Reshaping a nanobody against a DUF427 protein

The target is a DUF427 domain-containing protein from leotiomyceta, or possibly one domain of it: MPHVTATFNGKVIAEAEKWEYVEGNIYFPPDSVDQSVLSKSRLTTSCPWKGMASYYNINVDGKEAQDAAWYYPEPLTDKAAPIKDHVAFCR

The starting binder is a nanobody, numbered sequentially along its chain: QVQLQESGGGLVQAGGSLRLSCAASGSVTNFDGMGWYRQAPGKQREFVAISTGGRTYYAGSVKGRFTISRDNAKNTVYLQMNSLEPEDTAVYYCNVNVGIIHYWGQGTQVTVSA

Backbone model:
């Protein structure tokens, strides 16, 4: 089983052996993400089949990336249900 | 998705050589970086080498002895390990990345006997 991590400013901020892969993005289960480095952003966007994305800012040791992660709290379709609350990171 | 298959590990005497290979397959074929990390018993995983942006980088402890190369047509990265020392004994992990996302192999054991 492949192992996937996300790294920001030298710190592993997500690590999973199971994830969802949708439209070229890795969606990390919420329990695989270091929530302590995330803060809610005001940004939202809309997808016609995934629903409304909410965004996080990332801050690790004083380095910040605004709107650098997103998740879907209320997936719009059954096809999107597997990524509910999973966190994806901007490239 | 990405699947990583490491090979080339084994047992070798000090002063010997090994060549590790890691073939990446799946839906992602254009990695930014491809490289190697290692973890010795009781130690943290440490960086060994990476090929990224047309450049290569090495940990100080392996520079001059190890050579990383990649074949983008085969989506494969190699680690040529020369002048091996017992301190090089570890599980060697392939790592490839697209942006901040890193994919890790299962590892291949390298054991260097005195």
């Amino acid at each position: 089983m492949p192992h996937v991590t996300a790294t920001f400013n030298g710190k592993v901020i997500a690590e999973a052996e199971k994830w969802e892969y949708v439209e070229g993005n890795i969606y990390f289960p919420p329990d695989s993400v270091d929530q302590s480095v995330l803060s809610k952003s005001r940004l939202t966007t809309s997808c016609p089949w995934k629903g409304m994305a909410s965004y996080y800012n990332i801050n690790v040791d004083g380095k910040e990336a605004q709107d650098a992660a997103w998740y879907y709290p209320e997936p719009l379709t059954d096809k999107a249900a597997p990524i509910k609350d999973h966190v994806a990171f901007c490239r | 998705q990405v699947q990583l298959q490491e090979s080339g590990g084994g047992l070798v005497q000090a002063g010997g050589s090994l060549r590790l290979s890691c073939a990446a397959s799946g839906s992602v074929t254009n990695f930014d970086g491809m490289g190697w990390y290692r973890q010795a018993p009781g130690k943290q995983r440490e960086f060994v080498a990476i090929s990224t942006g047309g450049r290569t980088y090495y940990a100080g402890s392996v520079k001059g002895r190890f050579t990383i190369s990649r074949d983008n047509a085969k989506n494969t990265v190699y680690l040529q390990m020369n002048s091996l020392e017992p301190e090089d004994t570890a599980v060697y992990y392939c790592n490839v990345n697209v942006g901040i996302i890193h994919y890790w192999g299962q590892g291949t054991q390298v054991t260097v006997s005195a």

All structures and outcomes here are computed predictions, and none has been measured.

1. Does the binder lose affinity with H to S at position 102, in its CDR3 loop? No, predicted affinity is preserved. The binder's H102 forms a backbone-to-backbone hydrogen bond with the target's T5, and serine makes the same bond. That link needs no side-chain atoms, which probably explains why the histidine ring is dispensable. The binder's V98 also picks up a contact with the target's R91, but the starting design remains the best so far.

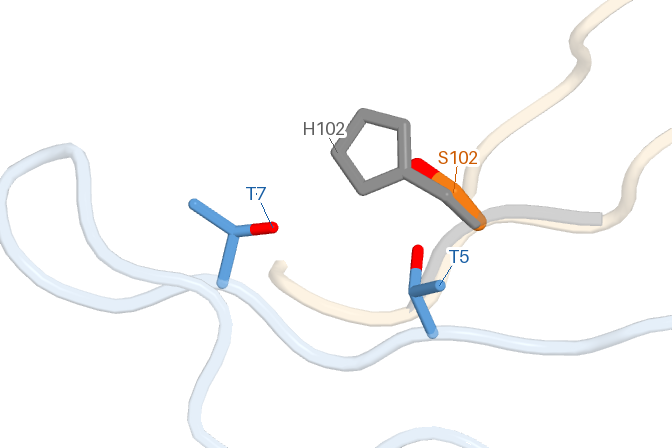
H to S at position 102 beside the target's T5 and T7, with the old side chain in gray, the new one in orange and target residues in blue. Each close-up shows one of several predicted models, with close polar atoms joined by dashes; the text goes by what most predictions agree on, which may be fewer bonds.

2. What does Y to E at position 103, the next CDR3 residue, do to binding? Predicted binding becomes much weaker. The tyrosine rests against the target's V4 and I26, nonpolar residues that both sit in strands. With glutamate, no reliable bound arrangement emerges, so there are no new contacts to interpret. A plausible reason is that a charged group pays heavily to shed its water against a greasy surface.

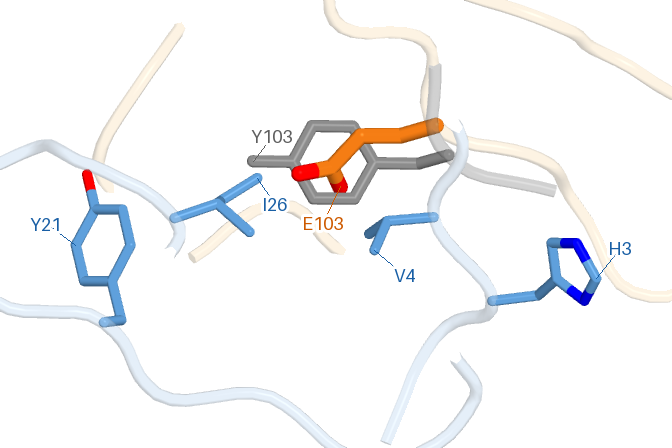
Y to E at position 103, with the target's H3, V4, Y21 and I26.

3. Is Y to P at position 103 expected to enhance or reduce affinity? It is expected to reduce it sharply. The tyrosine's contacts with the target's V4 and I26 again give way to an uncertain placement of the binder. Proline is nonpolar, but it restricts the backbone and has no amide hydrogen. That may be disruptive here, where the binder's H102 and W104 on either side both hydrogen-bond to the target's backbone.

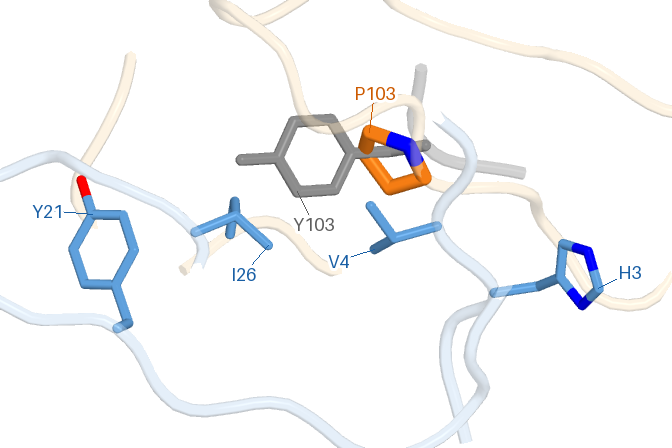
Y to P at position 103, laid onto the earlier design's pose, with the target's H3, V4, Y21 and I26.

4. Does Y to I at position 103 make the binder hold on more tightly or more loosely? Much more tightly, the model predicts. Isoleucine keeps the tyrosine's contacts with the target's V4 and I26 and also reaches its P2, while the binder's V98 gains a contact with the target's R91. A compact, branched hydrocarbon seems to fit this nonpolar patch better than a long, flat ring. Isoleucine also favors an extended backbone, which could help its neighbors pair with the target. This becomes the best design so far.

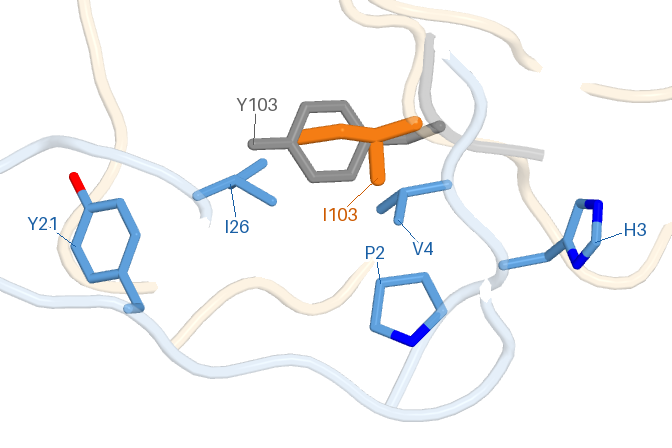
Y to I at position 103, with the target's P2, H3, V4, Y21 and I26.

5. Could S to V at position 27, in CDR1, give the binder a tighter hold? No, the predicted hold stays similar. Serine and valine both lie against the target's Y21. Replacing a small polar group with a nonpolar one beside an aromatic ring might seem useful, but the valine finds no additional partner, and the binder keeps its serine.

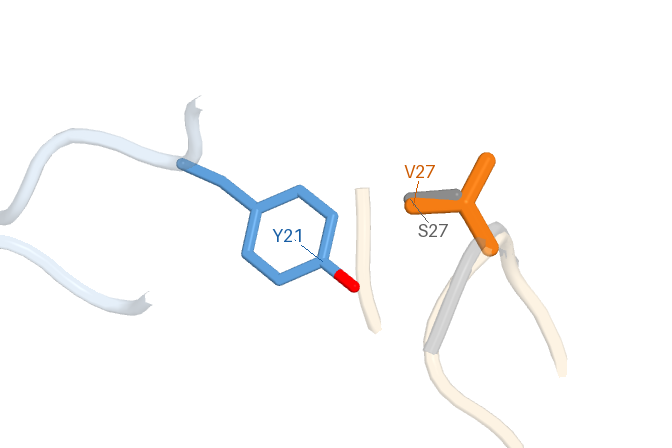
S to V at position 27, beside the target's Y21.

6. Does V to I at position 98, in CDR3, cost the binder affinity? No, computed affinity is about the same. Valine sits against R91, the last residue of the target sequence, and so does isoleucine. There appears to be room for the extra carbon but little for it to gain. The design from round 4 stays in place.

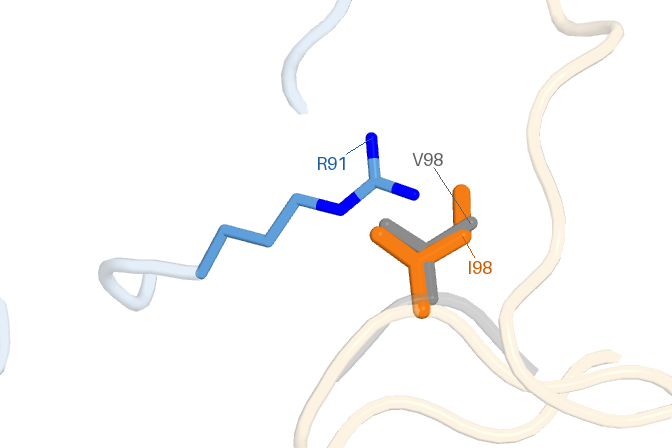
V to I at position 98, beside the target's R91.

7. What follows from combining V to T at position 98 with I to Y at position 103? Modelled binding becomes far weaker. Beforehand, the binder's V98 touches the target's R91, and its I103 covers the target's P2, V4 and I26. Afterward, the model cannot place the binder with confidence. Restoring tyrosine undoes the substitution from round 4, which could be enough to explain the drop, so the threonine's own effect remains unknown. Neither is kept.

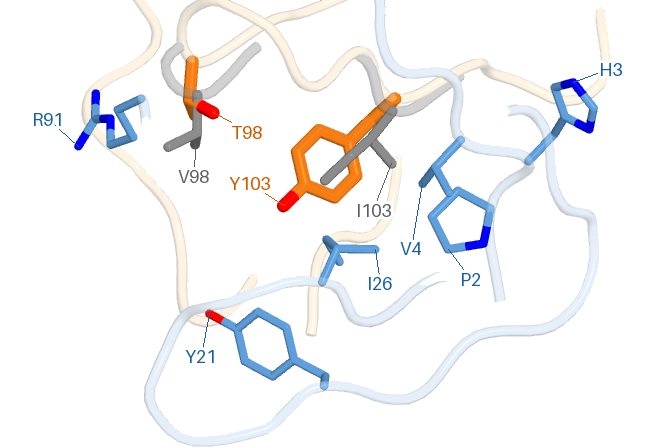
V to T at position 98 and I to Y at position 103, with the target's P2, H3, V4, Y21, I26 and R91.

8. Should N to R at position 30, in CDR1, together with I to Y at position 103, raise or lower affinity? The pair is expected to lower it greatly. The binder's N30 hydrogen-bonds through its backbone to the target's R91, whereas the arginine has no lasting partner. Tyrosine at 103 touches the target's V4 and I26 but misses P2, and the binder's I101 loses the target's F89. Placing one arginine near another may be unfavorable, but the accompanying tyrosine prevents any verdict on that.

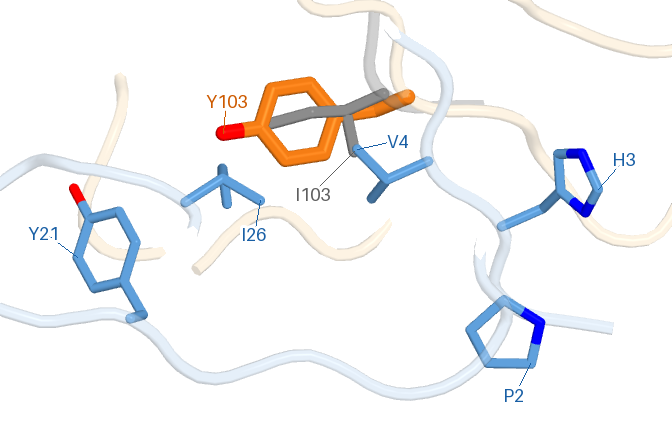
I to Y at position 103 in this double variant, with the target's P2, H3, V4, Y21 and I26.

9. With D to L at position 32, in CDR1, is binding tighter or looser than in the best design so far? Looser, according to the prediction. The aspartate forms a salt bridge with the target's R91, and leucine neither replaces it nor settles against anything else. The binder's V2 and the backbone of its V28 make new contacts with the target's Y21, apparently without making up the difference. The charge pair seems worth having, and D32 stays.

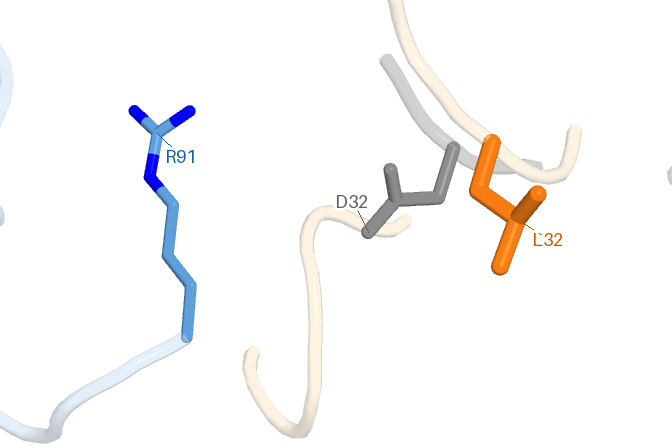
D to L at position 32, with the target's R91.

10. Could V to W at position 28, also in CDR1, tighten the grip? No, the modelled grip is much the same. Valine touches only the target's Y21. Tryptophan lies against both Y21 and I26, and hydrogen-bonds to Y21 and to the backbone of the target's G24. The richer set of contacts does not explain the flat result, a reminder that touching more of the target need not improve a design. Valine is retained.

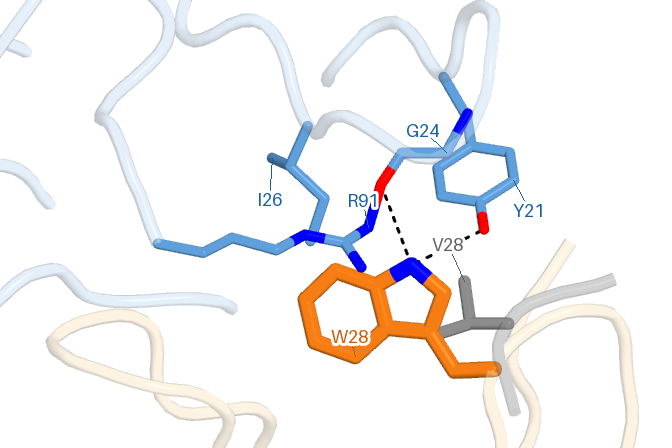
V to W at position 28, with the target's Y21, G24, I26 and R91.

11. Is affinity lost with I to L at position 101, in CDR3? Yes, a great deal of predicted affinity is lost. Both side chains contact the target's A6, F28 and F89, so the partners alone offer no explanation. The two residues are isomers, with isoleucine branching next to the backbone and leucine one carbon farther out. The site may be sensitive to that shape, or to isoleucine's stronger preference for an extended backbone. I101 stays.

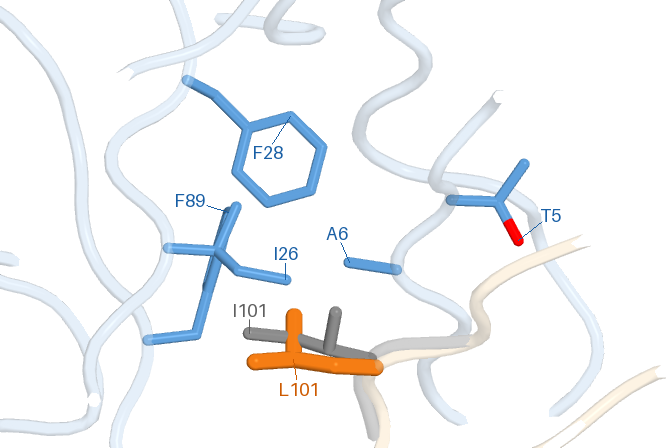
I to L at position 101, with the target's T5, A6, I26, F28 and F89.

12. What consequence does S to K at position 27 have for binding? Essentially none is predicted. Lysine leans on the target's Y21 just as serine does. With serine, valine and lysine all faring alike, this position seems indifferent to size and charge, perhaps because it remains partly exposed to water. The best design so far is unchanged.

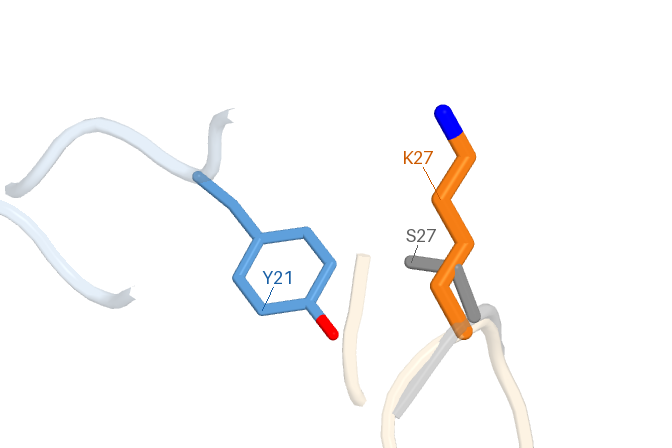
S to K at position 27, beside the target's Y21.

13. Is I to Q at position 103 expected to help or hurt affinity? It is expected to hurt considerably. Isoleucine reaches the target's P2, V4 and I26, while glutamine holds on to V4 alone. Glutamine is uncharged, so avoiding a charge is evidently not enough here. Its polar tip and unbranched stem probably cover the nonpolar patch poorly, and isoleucine stays.

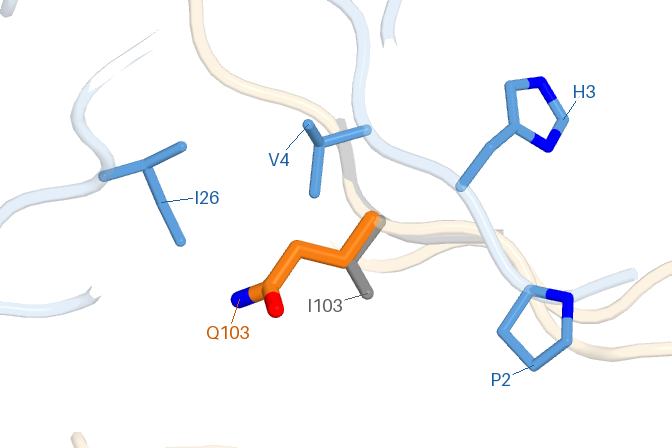
I to Q at position 103, with the target's P2, H3, V4 and I26.

14. Does N to Q at position 97, in CDR3, leave the binder more tightly or more loosely attached? More tightly, in the model. Neither asparagine nor glutamine makes a steady contact with the target, and the only other difference is that the binder's Q1 leaves the target's Y21. The contacts therefore do not account for the gain. The longer side chain might support the loop's shape from within the nanobody, though that is conjecture. Q97 joins I103 in the best design so far.

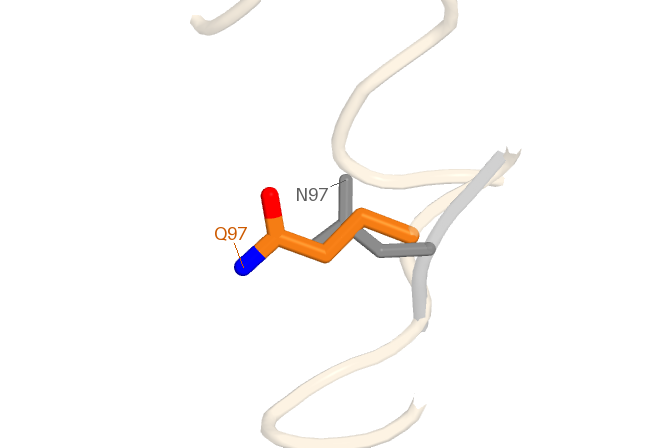
N to Q at position 97, with no target residue close enough to be drawn.

15. Could F to W at position 31, in CDR1, strengthen the hold? No, the computed hold stays about level. Phenylalanine only grazes the target's R91, and the larger tryptophan does no more, while the binder's V28 slips off the target's Y21. Aromatic rings can stack well with arginine, but this position seems too peripheral to take advantage. The substitution is set aside.

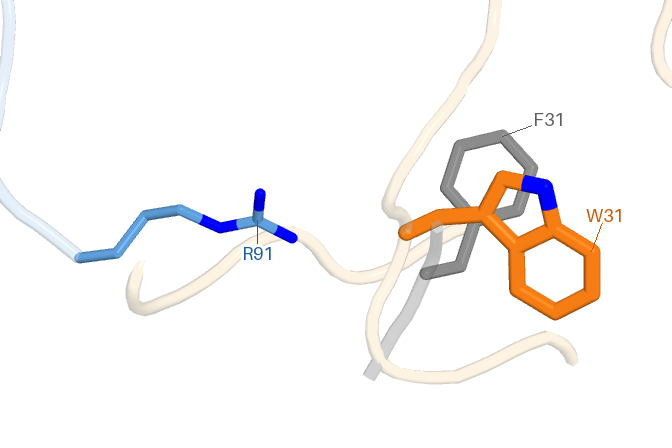
F to W at position 31, near the target's R91.

16. Does the binder lose affinity with T to L at position 29, in CDR1, plus I to Y at position 103? Yes, predicted affinity falls steeply. Neither threonine nor leucine at 29 engages the target consistently here, and tyrosine at 103 again lacks isoleucine's contact with the target's P2. The binder's N30 and D32 lose their bonds to the target's R91, and its V2 leaves the target's W19. Its I101 and W104 gain contacts with the target's A6 and V4, respectively. This pair cannot reveal the leucine's own effect, and it is not carried forward.

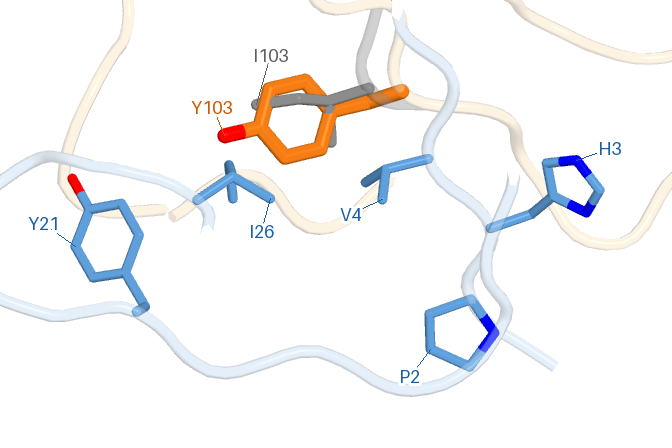
I to Y at position 103 in the variant that also carries L29, with the target's P2, H3, V4, Y21 and I26.

17. What does I to Y at position 103 do by itself? Predicted binding becomes far weaker. Tyrosine keeps the target's V4 and I26 but gives up P2. The binder's V2, V28 and N30 lose their contacts with the target's W19, Y21 and R91, respectively, although its Q1 gains hydrogen bonds to W19 and Y21. These scattered changes suggest that the ring alters how the nanobody sits. Since tyrosine alone causes a large drop, the losses in rounds 7, 8 and 16 say little about the substitutions that accompanied it.

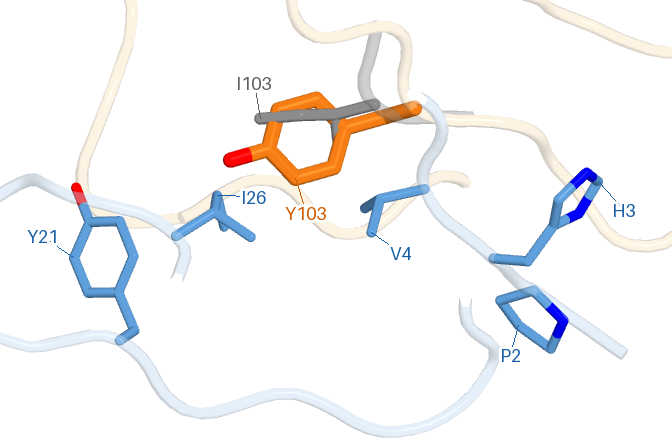
I to Y at position 103 alone, with the target's P2, H3, V4, Y21 and I26.

18. Are T to L at position 29 and H to S at position 102, taken together, expected to enhance or reduce affinity? They are expected to enhance it. Where threonine had no stable contact, leucine now nestles against the target's Y21 and G24, and the binder's V28 lets go of Y21. Serine preserves the histidine's backbone bond with the target's T5. The new nonpolar contact is a tempting explanation, especially as serine made little difference in round 1. However, neither substitution is tested alone on this design, so the credit belongs to the pair. Both enter the best design so far.

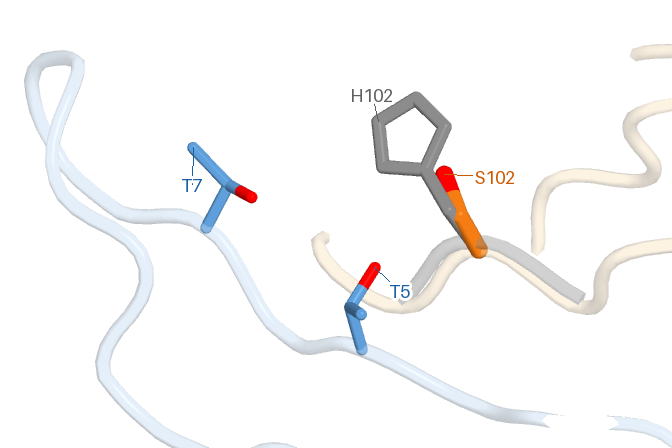
H to S at position 102 in the variant that also carries L29, with the target's T5 and T7.

19. On this updated design, does V to I at position 98 make binding tighter or looser? Neither, as it is predicted to bind about as well. Isoleucine takes over the valine's contact with the target's R91 and adds no new partner. As in round 6, the two branched side chains look interchangeable, and valine stays.

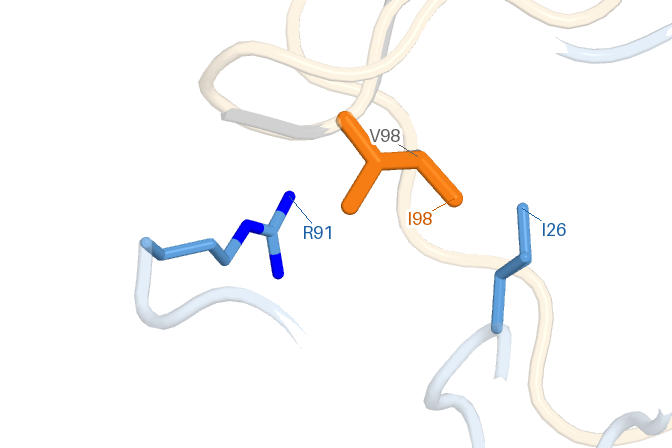
V to I at position 98 on the updated design, with the target's I26 and R91.

The best design overall is the one from round 18. It carries T to L at position 29, N to Q at position 97, H to S at position 102 and Y to I at position 103, and is predicted to bind far better than the start, with a confidently modelled interface.

Its sequence is: QVQLQESGGGLVQAGGSLRLSCAASGSVLNFDGMGWYRQAPGKQREFVAISTGGRTYYAGSVKGRFTISRDNAKNTVYLQMNSLEPEDTAVYYCNVQVGIISIWGQGTQVTVSA

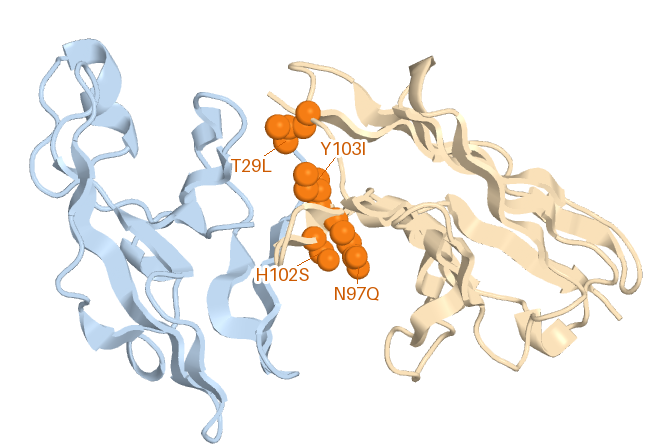
The whole final complex, with the target in pale blue, the binder in pale orange and the side chains that differ from the start as orange spheres.

For this target, the predictions favor a CDR3 that runs alongside the start of the target chain. The binder's I100, S102 and framework W104 pair through their backbones with the target's T7, T5 and H3, respectively. Position 102 accepts either histidine or serine. I100, against the target's A6 and F89, and W104 are never varied, so their side-chain preferences remain open.

The strongest preferences are for compact, branched, nonpolar side chains between those backbone bonds. Isoleucine is favored at binder position 101, against the target's I26, F28 and F89, where even leucine does much worse. It is also favored at 103, against the target's P2, V4 and I26, where tyrosine, glutamate, glutamine and proline are all best avoided.

Around that core, the predictions favor keeping the binder's acidic D32 paired with the target's R91, glutamine at 97, and L29, against the target's Y21 and G24, in combination with S102. The larger side chains tried at binder positions 27, 28, 31 and 98 bring no clear predicted gain, so a close fit along CDR3 appears to matter more than added bulk around it.